# Side-chain edits at the interface of a minibinder and a KOW domain-containing protein

The target was a KOW domain-containing protein from Synergistota, and the sequence used may represent a single domain of it. The site considered here comprised strands together with nearby loops and helical segments.

Target sequence: MGVTSPIQDERYRAGEIVIVRRGKYAGKPFAVVGRDDGRILIANGAEYKAAKPKRKNVIHLQQTHYYLEDVAGRVAGGKPLDNGWLMQKISHVLENSGTSCRQEDETA

The binder was a helical minibinder of 83 residues.

Starting sequence: SSDLEEVLRLTERGFELMFEIQDKAQAGEREEAERYARELERTYRRLKRVIARMPPEDRRELRKNKRFLYLMIPLEGYFKAAQ

Here is the predicted structure of the unmutated complex.
Amino acid sequence: MGVTSPIQDERYRAGEIVIVRRGKYAGKPFAVVGRDDGRILIANGAEYKAAKPKRKNVIHLQQTHYYLEDVAGRVAGGKPLDNGWLMQKISHVLENSGTSCRQEDETA
Amino acid sequence: SSDLEEVLRLTERGFELMFEIQDKAQAGEREEAERYARELERTYRRLKRVIARMPPEDRRELRKNKRFLYLMIPLEGYFKAAQ
Repeated sequence: MGVTSPIQDERYRAGEIVIVRRGKYAGKPFAVVGRDDGRILIANGAEYKAAKPKRKNVIHLQQTHYYLEDVAGRVAGGKPLDNGWLMQKISHVLENSGTSCRQEDETA
Repeated sequence: SSDLEEVLRLTERGFELMFEIQDKAQAGEREEAERYARELERTYRRLKRVIARMPPEDRRELRKNKRFLYLMIPLEGYFKAAQ
């Protein structure tokens, strides 16, 4: 019926952190910064700069379920994203990675 | 040493398993995706167990390892999303 359905609800929304699955940058995190005709726009301020985000089909992206509210807010407000700022926001995700594995444990 | 090497190996395997789960689910191969998901759960439990027994200095070295931190992002997100 429709050729391409827009991505809806909570999937691949602006501010979400995704991992590219294959290719030159496989394993690296990027922020979703928008959509374009059913494709997902990603950037990290370095390999894919915020002013020239990369268009990706969802099959090339691994979701991480991390969400950057500051990025989402800027995109929703139509505000430009600075490369250094975006790099810094993604780096905070990296700095906090691994903490749940060492944890606490667990009296759960 | 060997615990650090084991953690890195398990982390890479977990990342590979997440791709397999997503690929099989997208292809409609539900049973295969579920088999990979069960392996991912076992892999993640083992990963946490190895990390828990590491000496504090080795755990601190692990937290400085960018490869580990990159690969743990999707793994932690996957299991936190189950909450």

Every reported effect rests on a computed assessment of a predicted interface, so neither structures nor outcomes were measured. Each candidate was made from the best design available at that point, called the parent, and was compared with it.

## Position 69 on binder helix 4

Leu69Pro, in helix 4, was predicted to be deleterious, and the starting design remained the parent. Neither design could be placed on the target with confidence, so contacts could not explain the difference. Proline lacks a backbone amide hydrogen and often distorts helices, which may have contributed.

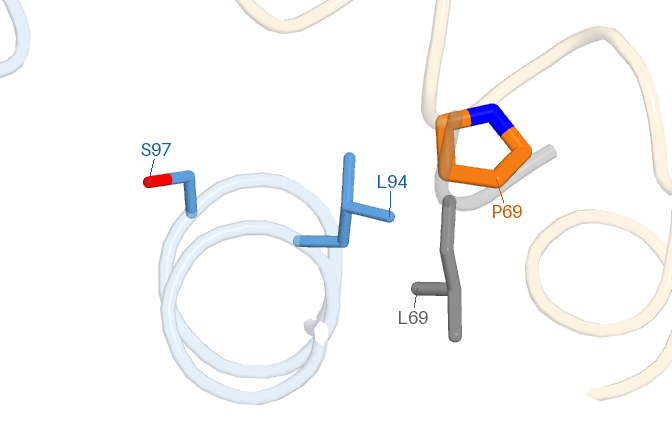
Leu69Pro near target Leu94 and Ser97, with the old side chain in gray, the new one in orange and target residues in blue. Throughout, dashed lines are the polar contacts of just the one model drawn; the description keeps to bonds found in a majority of the models.

Leu69Arg also gave weaker predicted binding and was discarded. The edit exchanged a branched hydrocarbon for a long, positively charged side chain. The binder's placement stayed uncertain, and the penalty could not be traced to any target residue.

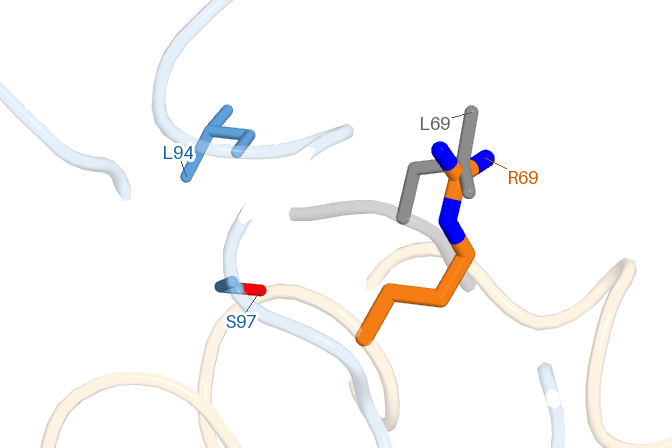
Leu69Arg, shown with target Leu94 and Ser97.

For Leu69Phe, the predicted effect was again negative, and leucine was retained. No reliable binding geometry emerged here either. Phenylalanine is nonpolar like leucine but larger and flatter, which suggested that hydrophobicity alone was insufficient at this position.

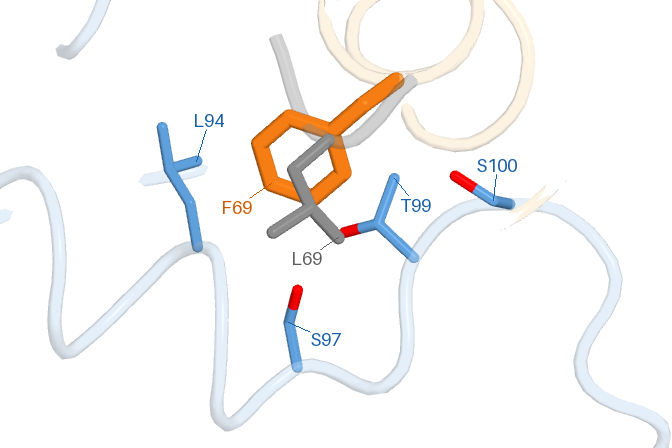
Leu69Phe, shown with target Leu94, Ser97, Thr99 and Ser100.

## Binder helix 1 and the target strands

Phe19Ile, in helix 1, was predicted to be beneficial, and this candidate became the parent. The binder now had a defined position on the target, in which Ile19 lay against target Arg21 and formed a backbone hydrogen bond to it. The hydrocarbon stem of arginine offers a surface for nonpolar packing, and the compact isoleucine may have fitted there while letting the rest of the helix settle.

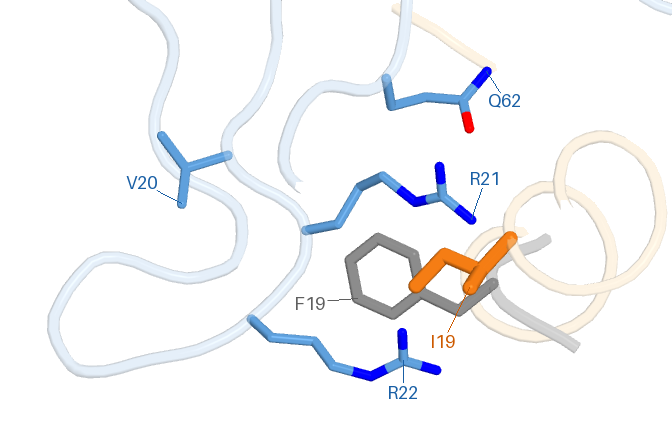
Phe19Ile, shown with target Val20, Arg21, Arg22 and Gln62.

Phe15Leu + Gln22Ser, both in helix 1, made predicted binding much weaker and was rejected. In the parent, binder Phe15 rested on target Ile19, Gly27 and Gln62, while binder Gln22 hydrogen-bonded to target Tyr12, Gln62 and the backbone of Leu61. The candidate could no longer be positioned reliably. Serine is probably too short to reach the partners of the glutamine amide, although the two edits were not tested separately.

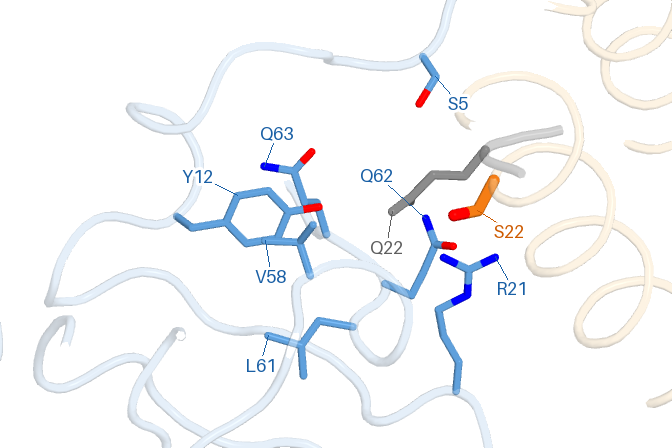
Gln22Ser, with the candidate overlaid on the parent's pose, among target residues including Tyr12, Leu61, Gln62 and Gln63.

Phe15Ala + Ile19Trp, on the same helix, was predicted to be neutral, leaving the parent in place. Ala15 kept none of the phenylalanine's steady contacts, whereas Trp19 still lay against target Arg21, without the backbone hydrogen bond. Binder Gln22 lost its bond to target Tyr12, and binder Arg67 its bond to the backbone of target Ala26, but binder Lys80 gained one to target Tyr66.

Position 19 could therefore hold a large ring, at least beside a small residue at position 15. That Phe15 was dispensable in this setting also pointed, indirectly, to Gln22Ser as the more damaging edit in the preceding candidate.

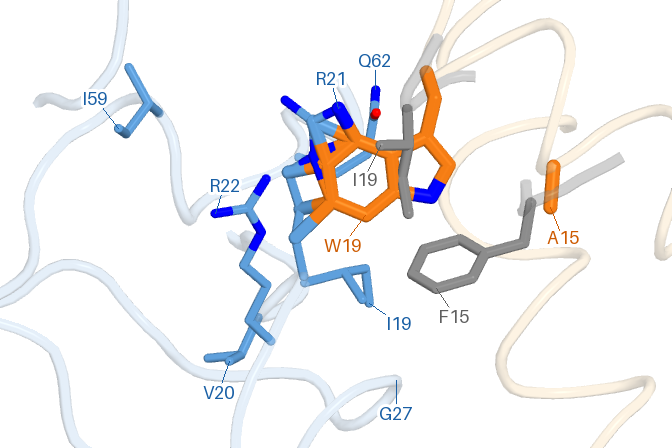
Phe15Ala + Ile19Trp, shown with target residues including Ile19, Arg21, Gly27 and Gln62.

## The face of binder helix 4 and accompanying positions

Leu69Ile left predicted binding essentially unchanged and was not adopted. In the parent, binder Leu69 sat against target Leu94 and Ser97 and made a backbone hydrogen bond to the latter, whereas isoleucine only grazed Leu94. Also lost were the bond from binder Gln22 to target Gln62 and the packing of binder Ile51 and Tyr70 on target Cys101 and Gly27, respectively. The contacts did not explain why these losses cost so little, but the results at this position were consistent with a preference for a medium-sized aliphatic residue.

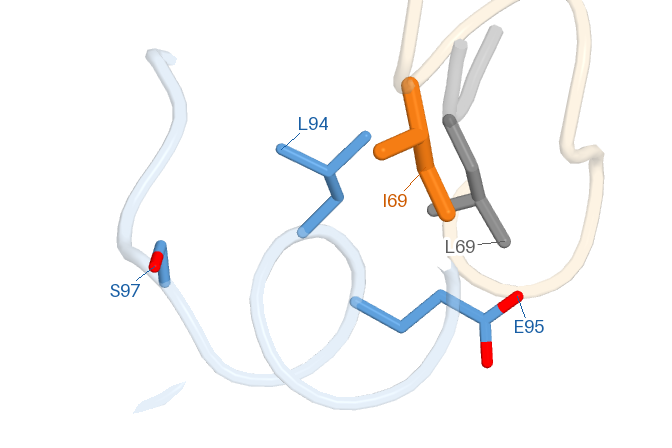
Leu69Ile, shown with target Leu94, Glu95 and Ser97.

The predicted effect of Ala52His + Gly77Thr, in helices 2 and 4, was neutral, and the parent was kept. Binder Ala52 had brushed target Gln103, while histidine found no consistent partner. Threonine packed against target His65, to which binder Gly77 had made a backbone hydrogen bond.

The binder also shifted, forming a salt bridge from its Lys66 to target Glu95 and bringing its Glu76 against target Thr99. On helix 1, Phe15 left target Gln62, and Gln22 lost its bonds to target Tyr12 and the Leu61 backbone. Gains along one helix appeared to offset losses along the other.

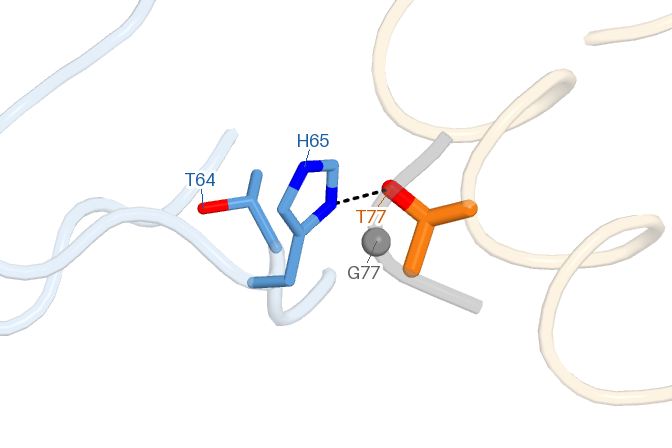
Gly77Thr, shown with target Thr64 and His65.

Met18Val + Arg67Leu, in helices 1 and 4, was predicted to be strongly deleterious and was dropped. Binder Met18 had leaned on target Gln62, and binder Arg67 had hydrogen-bonded to the backbone of target Ala26. After the edits, no dependable arrangement of the complex remained. A leucine side chain cannot donate a hydrogen bond, and valine is less favorable in a helix than methionine, so either edit or both could have been responsible.

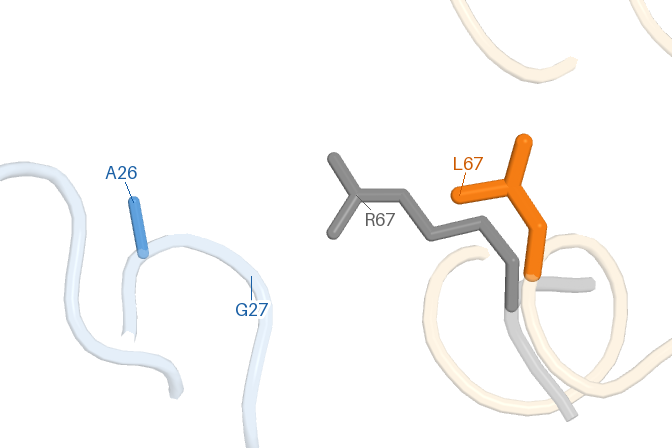
Arg67Leu, shown with target Ala26 and Gly27.

With Leu71His, in helix 4, predicted binding was weaker, so leucine stayed. Binder Leu71 had covered target Gly27, and its replacement left the binder's position uncertain. Having no side chain, glycine lets a neighbor approach the backbone closely, and a rigid, polar imidazole may have suited that surface less well than leucine.

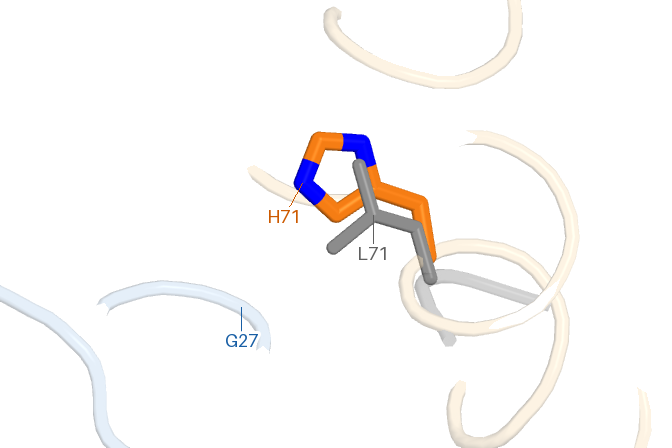
Leu71His, shown with target Gly27.

Ile73Leu, also in helix 4, had a positive predicted effect and was carried forward alongside Phe19Ile. Isoleucine had contacted target Pro29, Thr64, Tyr66, Val93 and Leu94. Leucine occupied the same largely nonpolar patch but exchanged Pro29 for Ser97, while binder Gln22 lost its bond to target Tyr12. Because the two side chains are isomers, the gain probably reflected shape or the greater helix propensity of leucine.

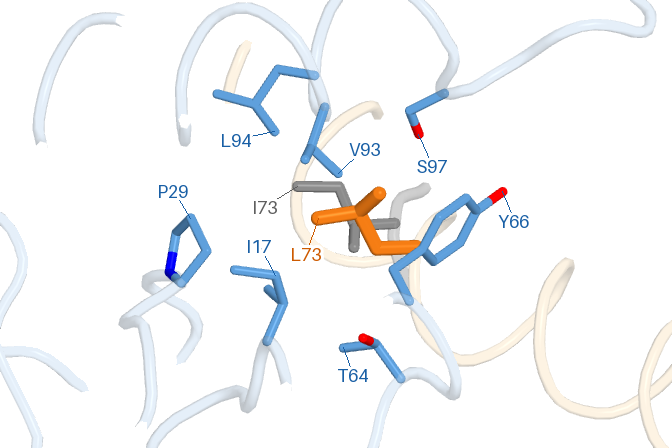
Ile73Leu, shown with target residues including Pro29, Thr64, Tyr66, Val93, Leu94 and Ser97.

## Binder helix 2 and the flanks of the interface

Lys48Phe, in helix 2, was predicted to be deleterious and was not kept. The lysine had no persistent contact with the target, and phenylalanine made only a glancing one with target Ser100. The binder moved, and its Leu69 lost both its packing and its backbone hydrogen bond at target Ser97. The ring seemed to offer too little to compensate for this rearrangement.

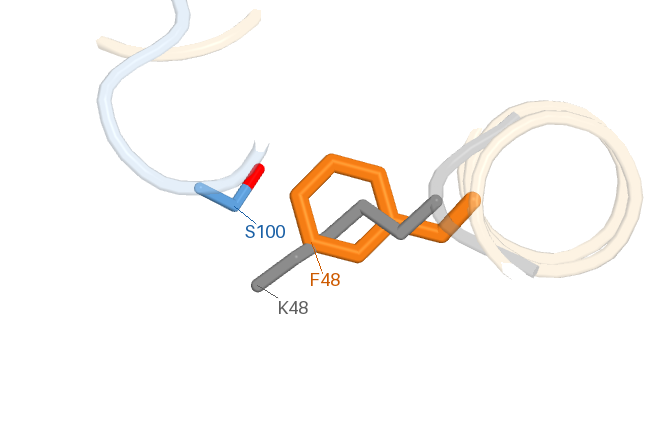
Lys48Phe, shown with target Ser100.

Asp23Gln + Ile51Met, in helices 1 and 2, weakened predicted binding, and the parent stood. Binder Asp23 had formed a salt bridge with target Arg21, whereas the uncharged glutamine merely skimmed target Arg22. Methionine did not maintain the contact of binder Ile51 with target Cys101. Helix 4 loosened as well, losing the Leu69 backbone bond and Leu73 packing at target Ser97, and the Glu76 bond to the backbone of target Gly98. Removal of the charge pair was a plausible cause, but could not be separated from the change at position 51.

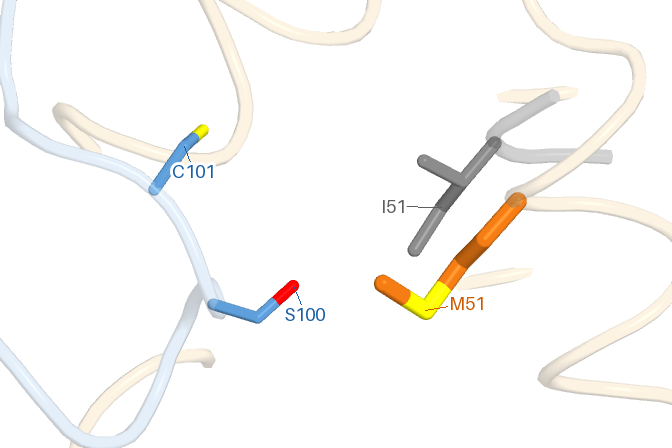
Ile51Met, shown with target Ser100 and Cys101.

Tyr78Trp, in helix 4, was predicted to be neutral and was not taken forward. Tyrosine had lightly touched target His65, and tryptophan made similarly faint contact with target Gln62 and His65. The position apparently lay too far toward the rim for a larger ring to matter.

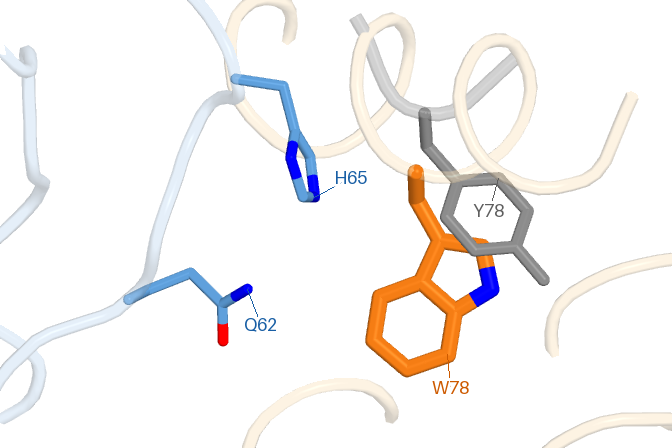
Tyr78Trp, shown with target Gln62 and His65.

Met18Ala + Gln26Met, both in helix 1, made predicted binding much stronger, and this candidate became the parent. Where Met18 had packed against target Gln62, Ala18 formed a backbone hydrogen bond to it. Binder Gln26 had scarcely reached target Ile59, whereas methionine settled against the nonpolar ring of target Pro6.

Between the edited positions, binder Gln22 recovered its bond to target Tyr12, packed against Gln62 and gained a bond to the backbone of Gln63. It gave up its packing on target Arg21, and the bonds from binder Arg67 to target Ala26 and from binder Leu69 to target Ser97 also disappeared. The small alanine may have let helix 1 sit closer to the target strand while methionine added a hydrophobic anchor, but neither edit was examined alone.

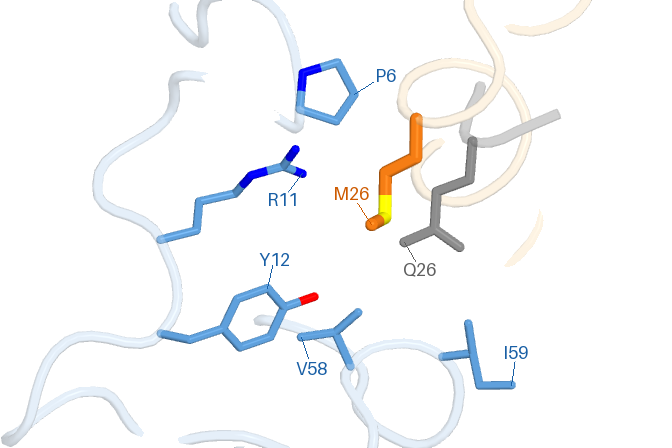
Gln26Met, shown with target Pro6, Arg11, Tyr12, Val58 and Ile59.

Lys48Phe, repeated on this parent, again had a negative predicted effect and was rejected. Unlike the lysine, which had no stable partner on the target, the ring packed against target Ser100. Binder Leu62 and Phe68 also gained contact with target Cys101, and binder Glu76 with target Ser97. These additions did not account for the outcome. One possibility, consistent with both attempts, was that this position suited a charged, solvated side chain better than an aromatic one.

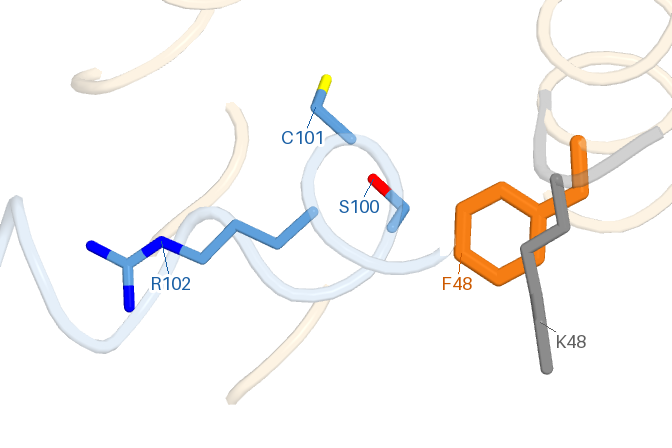
Lys48Phe, shown with target Ser100, Cys101 and Arg102.

## The interface as a whole

The best design carried Met18Ala + Phe19Ile + Gln26Met + Ile73Leu. Its predicted binding was much stronger than that of the starting design, and its interface was modelled with confidence.

Final sequence: SSDLEEVLRLTERGFELAIEIQDKAMAGEREEAERYARELERTYRRLKRVIARMPPEDRRELRKNKRFLYLMLPLEGYFKAAQ

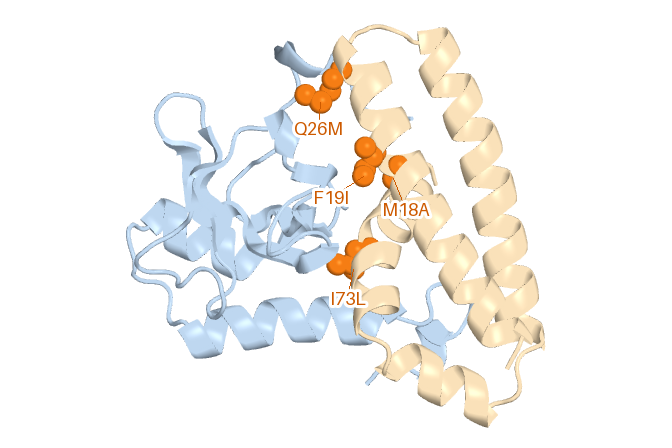
The final complex, with the target in pale blue, the binder in pale orange and side chains that differ from the start as orange spheres.

On binder helix 1, the predictions favored a polar center with nonpolar neighbors. Glutamine at position 22 supplied hydrogen bonds to target Tyr12, Gln62 and the backbone of Leu61 and Gln63. Around it, the favored arrangement paired a small residue at 18 with methionine at 26, against target Pro6. Target Arg21 was met by isoleucine at 19 and an acidic side chain at 23. Binder Phe15 covered target Ile19 and Gln62, although alanine was tolerated there alongside tryptophan at 19.

On helix 4, the predictions favored leucine over isoleucine at 73, against target Thr64, Tyr66 and Leu94. Binder Tyr70 and Pro74 extended the packing across the target strands, Glu76 hydrogen-bonded to target Ser100, and Lys80 lay on target Tyr66, though none of these was varied. From helix 2, Ile51 provided a nonpolar contact with target Cys101.

The predictions disfavored proline, arginine or phenylalanine at binder position 69, histidine at 71, and phenylalanine at 48, even when it added contacts. They also argued against shortening Gln22, neutralizing Asp23 or replacing Arg67 with leucine, with the caveat that each was tested only together with a second edit.